# A helical minibinder against the peroxide operon regulator

## The starting interface

The starting design is a 68-residue, three-helix minibinder that rests its first two helices against the bacterial peroxide operon regulator. All structures and outcomes here are computed rather than measured, and real binding may differ.

Target sequence: MTKNGKLILEIVHGSSEHPTAEQIFMKAREKSPGIALATVYNNLNSLVSEKLVRRIRLKGSPDRYDRTARHDHMICERCGKISDVHLDDLGQELERETGVKVISYDLNIHYLCDECRKNGQN

Starting design: SNMTRAEVEEMKLKMALDLVDNGEADSDEQIGDVLRQFFKDELGDGDGFDAMFAEVMKRAKAELAAQQ

Modelled complex:
């Protein structure tokens, strides 16, 4: 893994804020001022392909990046705020429902956060 | 972001050139994947990327040849 790949991996895994590629780039420049934006995207693509980083795909907003440890997400449909949640592991329920052993799953819950609900007044 | 479509187009050329200059260009497909993800982040799930990719690669190769 390259020096820039290690830097980007550390930024993603050290963050609980689910950063965008642009936010990762801004943090990476603090340690590697000459890093190109294309280099950040290239390393993120590689890290996602190698399953060292998760990509959270958002419709109409920049994608977000996350560590690979299993946890569930609450995603606001309006502002895109992502919050971690600790729900019971559904693995056994999913195995019972599907009839197969579950290796892993991703659960993203889309909702409207309190701030967007109040500001939008429905 | 607030980038115009023209600014996004110029940034794609710059990004392709940076990958080549930095020795990070493995294939046209790998460059395309980088540009496609940037396009999605800046402009949303827009169509038309494939139509312009060949032009971006052609311009990038011409620019590098001009640099000697």
């Amino acid at each position: 893994m390259t020096k820039n790949g290690k830097l980007i991996l550390e930024i993603v895994h050290g963050s609980s804020e689910h950063p965008t590629a642009e936010q990762i780039f801004m943090k990476a420049r603090e340690k590697s001022p000459g890093i190109a934006l294309a280099t950040v995207y290239n390393n993120l693509n590689s890290l996602v392909s190698e399953k060292l980083v998760r990509r959270i795909r958002l419709k109409g907003s920049p994608d977000r990046y996350d560590r690979t440890a299993r946890h569930d997400h609450m995603i606001c449909e309006r502002c895109g705020k992502i919050s971690d949640v600790h729900l019971d592991d559904l693995g056994q329920e999913l195995e019972r429902e599907t009839g197969v052993k579950v290796i892993s799953y991703d659960l993203n819950i889309h909702y409207l956060c309190d701030e967007c609900r109040k500001n939008g007044q429905n | 972001s607030n980038m115009t479509r023209a600014e996004v187009e110029e940034m794609k050329l710059k990004m392709a050139l940076d990958l080549v200059d930095n020795g990070e260009a493995d294939s046209d497909e790998q460059i395309g994947d980088v540009l496609r993800q940037f396009f999605k982040d800046e402009l949303g799930d827009g169509d038309g990327f494939d139509a312009m990719f060949a032009e971006v690669m052609k311009r990038a190769k011409a620019e590098l040849a001009a640099q000697q």

Binder Met15, Leu19, Val34 and Phe38 cover a target helix bearing Leu37, Ala38, Tyr41 and Asn42. Binder Glu24 and Gln30 hydrogen-bond to that helix, while binder Gln37, Lys40 and Asp41 reach a target loop around Asp63.

Each step mutates the parent sequence, meaning the best design so far, and is judged against it. Mutations always refer to the binder and are discarded unless described as carried forward.

## The contact face and the supporting helices

Step 1 is Asp18Asn/Gln37Asp/Phe38Val. Asp18 touches target Ala36, Gln37 lies against target Tyr41 and Arg55 and bonds to Asp63, and Phe38 covers target Leu37 and Tyr41. The result is a large predicted loss, with no reliable placement of the binder. Valine may leave a gap, and aspartate at 37 may repel target Asp63, but neither effect is isolated.

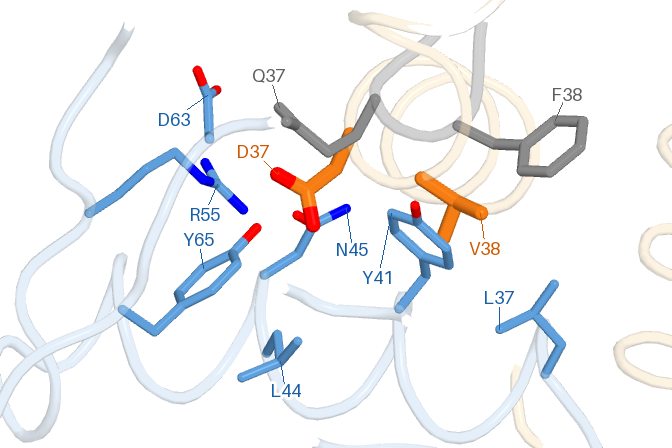
Gln37Asp/Phe38Val laid onto the parent's pose near target Leu37, Tyr41, Arg55 and Asp63, with old side chains gray, new ones orange and target residues blue. Here and below, any dashes link polar atoms that lie close in one sampled model; some don't hold up in repeat predictions, and the text doesn't count them.

Step 2, Glu29Gln/Ala60Leu/Glu63Ile, changes residues in helices 2 and 3 that lack persistent target contacts. It is predicted to be beneficial, and all three mutations are carried forward. The replacements also stay off the target, so contacts do not explain the gain. Better helix packing or less negative charge might contribute.

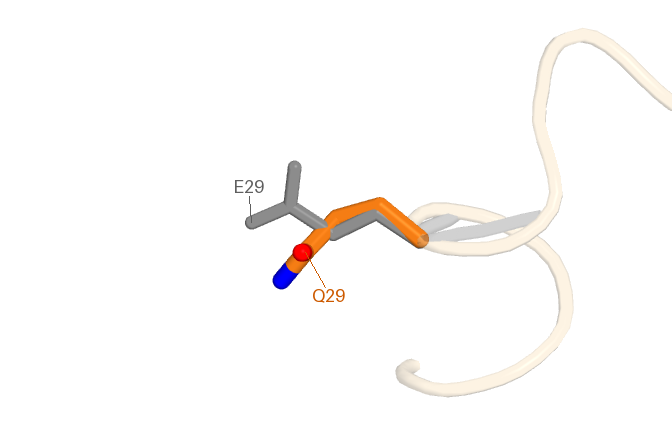
Glu29Gln, with no target residue near enough to draw.

In step 3, Met11Arg/Val34Leu/Lys40Tyr alters three contact sites. Met11 touches target Leu37, and Val34 meets target Tyr41 and Asn42. Lys40 forms a salt bridge with target Asp63 and bonds to the backbone of target Leu58 and Ser61. The variant is a far poorer predicted binder and cannot be placed confidently. Tyrosine cannot reproduce lysine's charged network, though the other mutations may also matter.

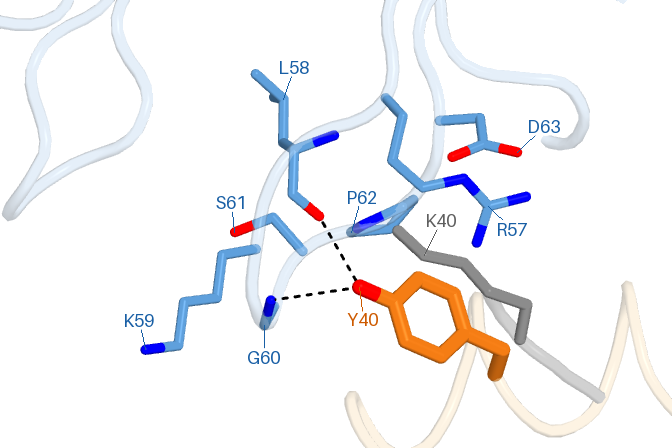
Lys40Tyr beside the target loop from Arg57 to Asp63.

## Helix 1 beside target Ala36

Step 4 makes Ala6Glu/Glu9Lys/Asp18Glu, where only Asp18 contacts the target, at Ala36. The combination is expected to reduce affinity. Glu18 keeps that contact and the other two gain none, so the interface offers no clear explanation.

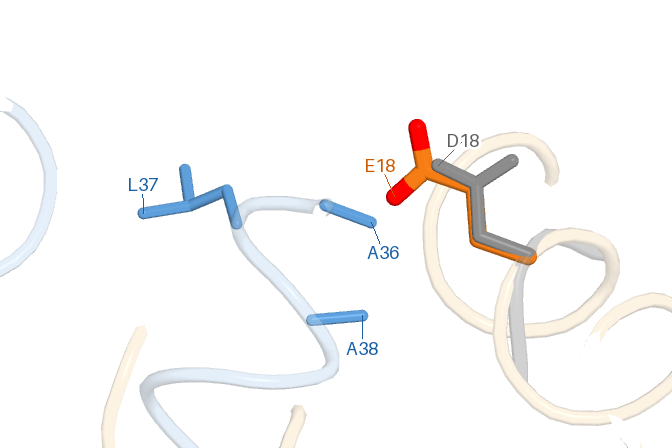
Asp18Glu beside target Ala36, Leu37 and Ala38.

Step 5 is Asp18Glu/Glu42Ala/Ala51Glu. Asp18 rests on target Ala36, Glu42 lies near the like-charged target Glu22, and Ala51 has no lasting contact. This is predicted to weaken binding. Glu18 still meets Ala36 and the charge clash disappears, but binder Met15 loses target Tyr41. That lost packing may outweigh any electrostatic relief.

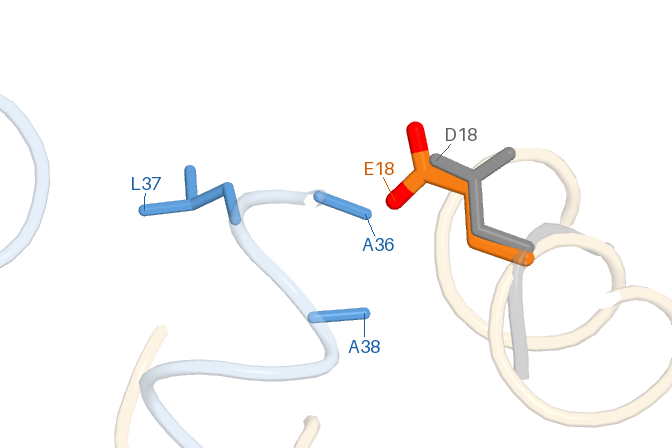
Asp18Glu with target Ala36 through Ala38.

Step 6, Asp18Glu/Glu55Ser/Lys61His, changes the neighbor of target Ala36 and two helix 3 residues outside the interface. It is predicted to be deleterious. Glu18 only grazes target Ala36 and Ala38, Ser55 and His61 add no contacts, and binder Met15 again loses target Tyr41. Helix 1 may sit less snugly.

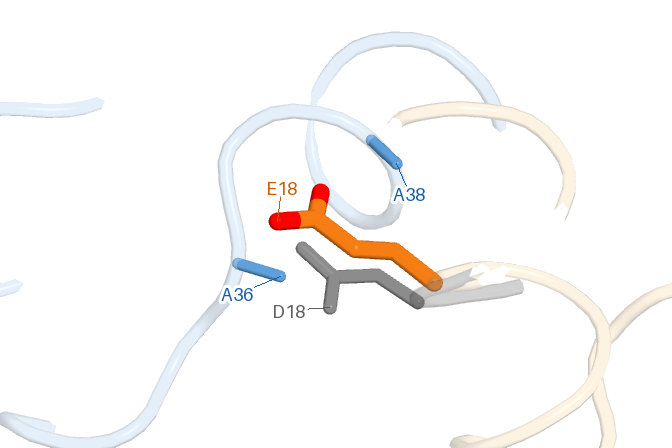
Asp18Glu near target Ala36 and Ala38.

## Around target Thr39 and Asn42

Step 7 introduces Asn22Asp/Glu24Gln/Asp33Glu. Asn22 brushes target Ala36 and Thr39, Glu24 hydrogen-bonds to Thr39, and Asp33 has a backbone hydrogen bond to target Asn45. A large predicted loss follows. Asp22 takes over the Thr39 bond, Gln24 bonds to target Asn42, and Glu33 keeps the backbone bond. Binder Met15, however, loses target Leu37 and Tyr41, suggesting that the rearranged polar contacts come at the expense of hydrophobic packing.

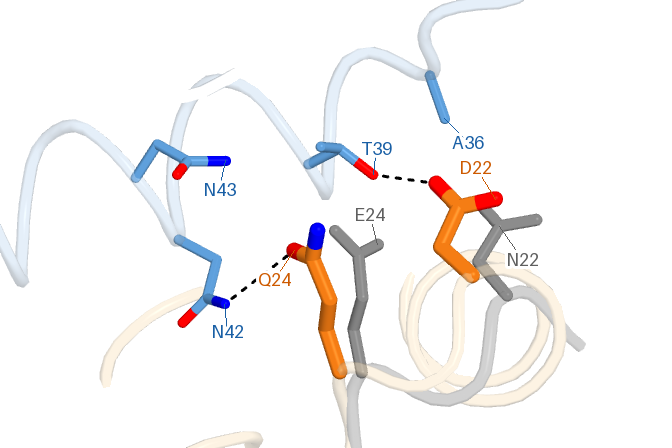
Asn22Asp/Glu24Gln with target Ala36, Thr39, Asn42 and Asn43.

Step 8 is Asp18Val/Gln30His/Gln37Trp. Asp18 touches target Ala36, Gln30 bonds to target Asn42, and Gln37 links target Tyr41, Arg55 and Asp63. The set is expected to reduce affinity sharply, and no dependable bound arrangement emerges. Tryptophan may be too bulky for a site that accommodates a slender amide.

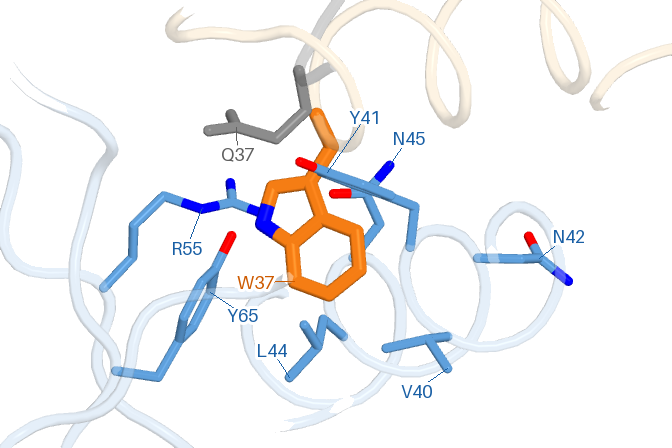
Gln37Trp overlaid on the parent's pose, near target Tyr41, Asn45, Arg55 and Tyr65.

Step 9 brings Leu19Phe/Glu24Thr/Val34Tyr. Leu19 sits against target Ala38 and Asn42, Glu24 bonds to target Thr39, and Val34 meets target Tyr41 and Asn42. This is predicted to be strongly deleterious, leaving the binder's position unresolved. The two aromatic rings could crowd the target helix, while threonine may fall short of Thr39.

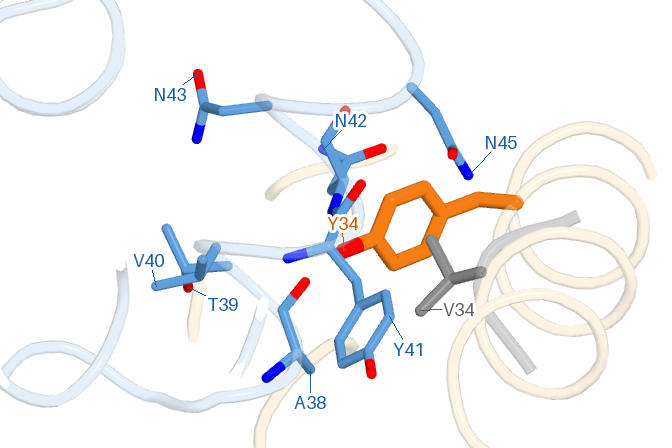
Val34Tyr laid onto the parent's pose, facing target Ala38, Tyr41 and Asn42.

## Helix 2 and the structure behind it

Step 10, Arg36Lys/Phe53Asn/Gln67Arg, replaces residues with no regular target partners. It gives a much poorer predicted binder, although the new residues also stay off the target. One plausible cause is that Phe53 supports the binder's own hydrophobic core, which a small polar asparagine would do badly.

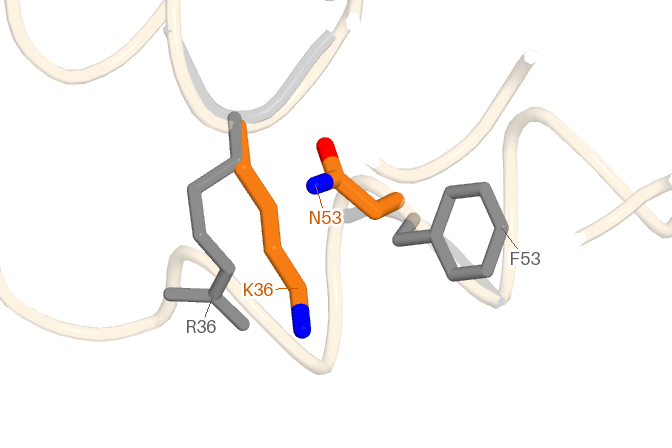
Arg36Lys/Phe53Asn, with no target residue within drawing range.

Step 11 is Leu19His/Gln37Leu/Asp41Tyr. Leu19 contacts target Ala38 and Asn42, and Gln37 contacts target Tyr41, Arg55 and Asp63. Binder Asp41 touches target Pro62 and hydrogen-bonds to target Tyr41 and the Asp63 backbone. The mutations are predicted to weaken binding greatly, and the modelled complex becomes unreliable. Leucine's side chain cannot hydrogen-bond, and a tyrosine probably cannot fit where the compact aspartate does.

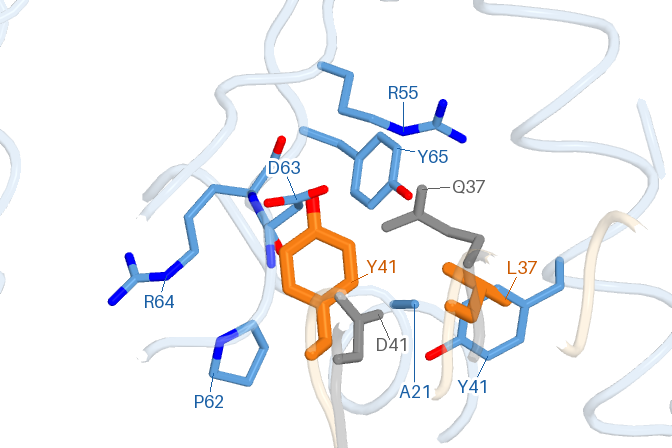
Gln37Leu/Asp41Tyr superimposed on the parent's pose, with target Tyr41, Arg55, Pro62 and Asp63.

Step 12 makes Asp18Leu/Asp33Gln/Phe38Thr. On the target, the old residues meet Ala36, Asn45 and the pair of Leu37 and Tyr41, respectively. The predicted loss is large, with no trustworthy placement. As in step 1, a small branched residue replaces Phe38, hinting that the ring provides important cover.

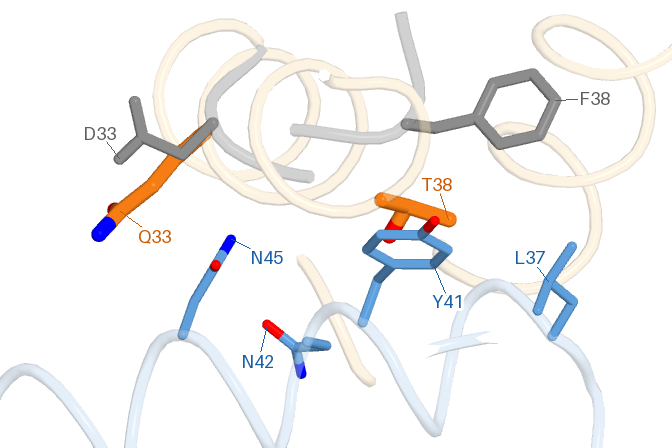
Asp33Gln/Phe38Thr laid onto the parent's pose, beside target Leu37, Tyr41, Asn42 and Asn45.

## The interface rim and the binder's framework

Step 13, Glu7Gln/Glu9Lys/Asp18Glu, changes two helix 1 residues outside the interface and the one resting on target Ala36. It is expected to enhance affinity, and all three mutations are carried forward. Glu18 retains Ala36, and the others gain no contacts. Step 4 shares two of these mutations, so the difference lies in having Glu7Gln instead of Ala6Glu. Less negative charge early in helix 1 may help, while Asp18Glu has no demonstrated benefit of its own.

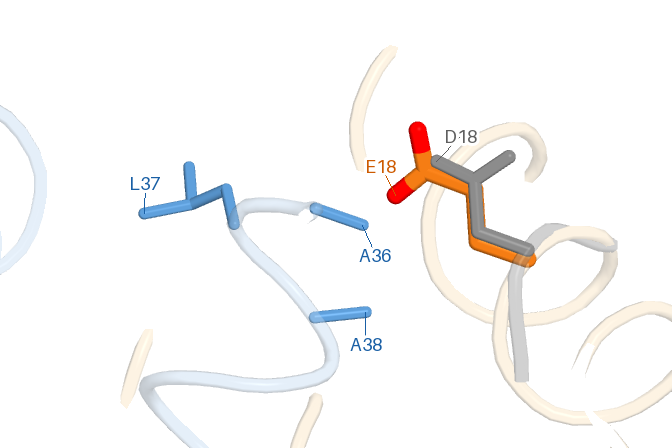
Asp18Glu next to target Ala36, Leu37 and Ala38.

Step 14 applies Arg36Lys/Glu55Ser/Lys61His to the new parent sequence, at positions without sustained target contact. The outcome is a predicted loss, which contacts do not explain because none appear at these sites. The two helix 3 mutations also occur in step 6, and serine and histidine may make that helix less stable.

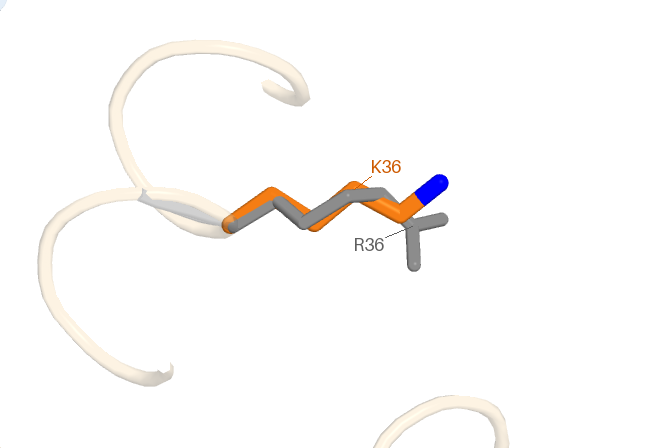
Arg36Lys, with no target residue close enough to show.

Step 15, Gly32Arg/Phe53Asn/Glu55Ser, also changes residues off the interface. It is predicted to be highly deleterious. The replacements do not engage the target, yet binder Met15 loses target Tyr41, and binder Gln30 and Gln37 lose the hydrogen bonds they make in the parent sequence to target Asn42 and Arg57, respectively. Such scattered losses suggest a disturbed helical bundle.

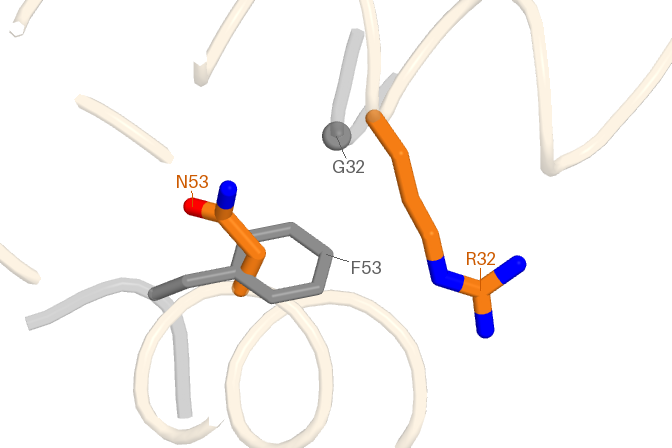
Gly32Arg/Phe53Asn, with the target too distant to draw.

Step 16 is Lys12Met/Phe53Asn/Lys61His, again at sites lacking stable target partners. It is expected to reduce affinity greatly, and the binder's placement becomes uncertain. Every variant containing Phe53Asn shows a large predicted loss, which supports a structural role for Phe53, though the mutation is never tested alone.

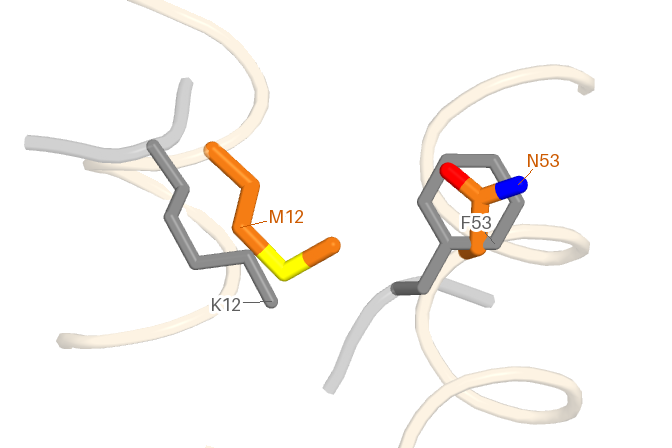
Lys12Met/Phe53Asn, without any target residue near enough to include.

## The target loop and helix

Step 17 introduces Glu24His/Gln37Val/Lys40Tyr. Glu24 bonds to target Thr39, Gln37 bonds to target Arg57 and Asp63, and Lys40 holds target Leu58, Ser61 and Asp63. The variant is a far poorer predicted binder, without a convincing bound structure. Valine lacks the amide and tyrosine lacks the charge, so the grip on the loop probably suffers.

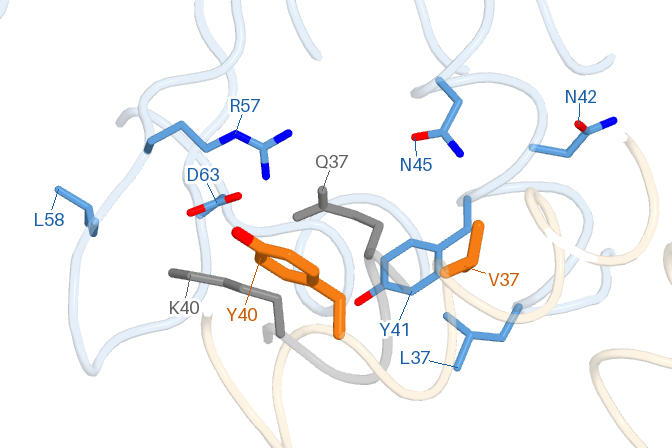
Gln37Val/Lys40Tyr overlaid on the parent's pose, near target Tyr41, Arg57, Leu58 and Asp63.

Step 18 is Met15Trp/Asn22Tyr/Glu24Gln. Met15 lies across target Leu37, Ala38 and Tyr41, Asn22 skims target Ala36 and Thr39, and Glu24 bonds to Thr39. This is predicted to weaken binding severely, and new contacts cannot be assigned with confidence. A rigid tryptophan may not follow the surface as flexible methionine does.

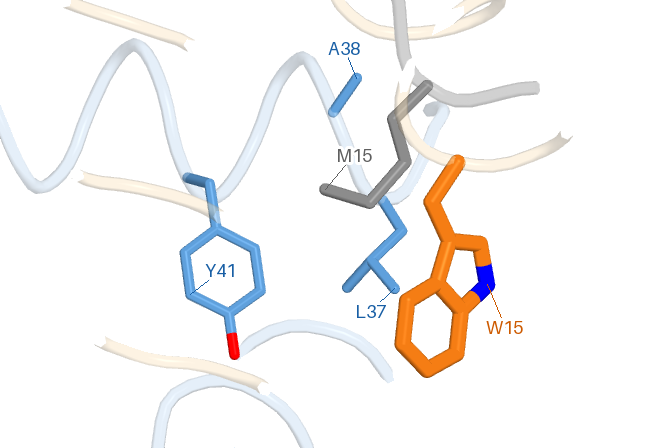
Met15Trp laid onto the parent's pose, against target Leu37, Ala38 and Tyr41.

Step 19 makes Glu18Lys/Leu19Tyr/Asp45Glu. Glu18 touches target Ala36, Leu19 meets target Ala38 and Asn42, and Asp45 just reaches target Lys59. The result is a large predicted loss with no well-defined complex. As in steps 9 and 11, a ring at position 19 may fit poorly, although the charge reversal at 18 could contribute.

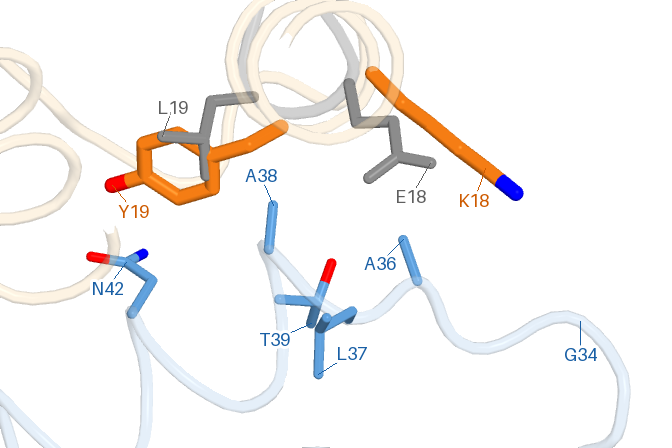
Glu18Lys/Leu19Tyr superimposed on the parent's pose, with target Ala36, Ala38, Thr39 and Asn42.

## The interface as a whole

The best design comes from step 13 and carries Glu7Gln/Glu9Lys/Asp18Glu/Glu29Gln/Ala60Leu/Glu63Ile. It is a better predicted binder than the starting design, with a confidently modelled interface.

Final design: SNMTRAQVKEMKLKMALELVDNGEADSDQQIGDVLRQFFKDELGDGDGFDAMFAEVMKRLKAILAAQQ

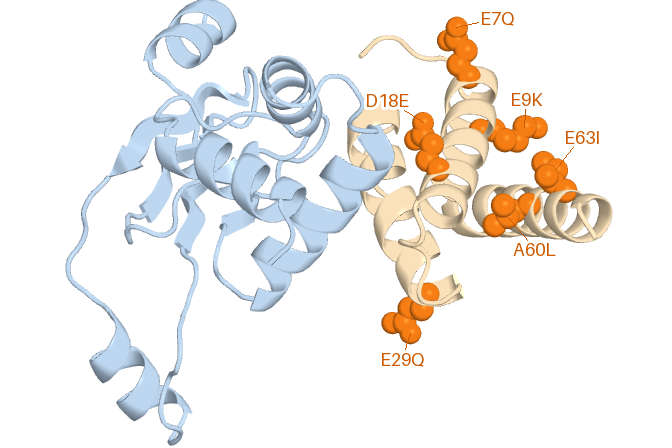
The final complex, with the target pale blue, the binder pale orange and side chains that differ from the start as orange spheres.

The predictions favor a close-fitting hydrophobic patch over target Leu37, Ala38 and Tyr41. On the binder, this means flexible methionines at 11 and 15, modest aliphatic side chains at 19 and 34, and an aromatic ring at 38. Beside that patch, they favor hydrogen bonds from binder Glu24 and Gln30 to target Thr39 and Asn42. Toward the target loop, they favor an amide at binder position 37, a positive lysine at 40 and a short hydrogen-bond acceptor at 41, even though that aspartate lies near the acidic target Asp63.

Because the mutations come in groups, these individual preferences remain inferences. The predictions argue against bulkier residues at binder positions 15, 19 and 34, against shrinking Phe38, against replacing the loop-binding residues, and against a small polar residue in place of Phe53. Both predicted gains preserve the central contacts and reduce negative charge outside the interface, although not every variant that does so improves.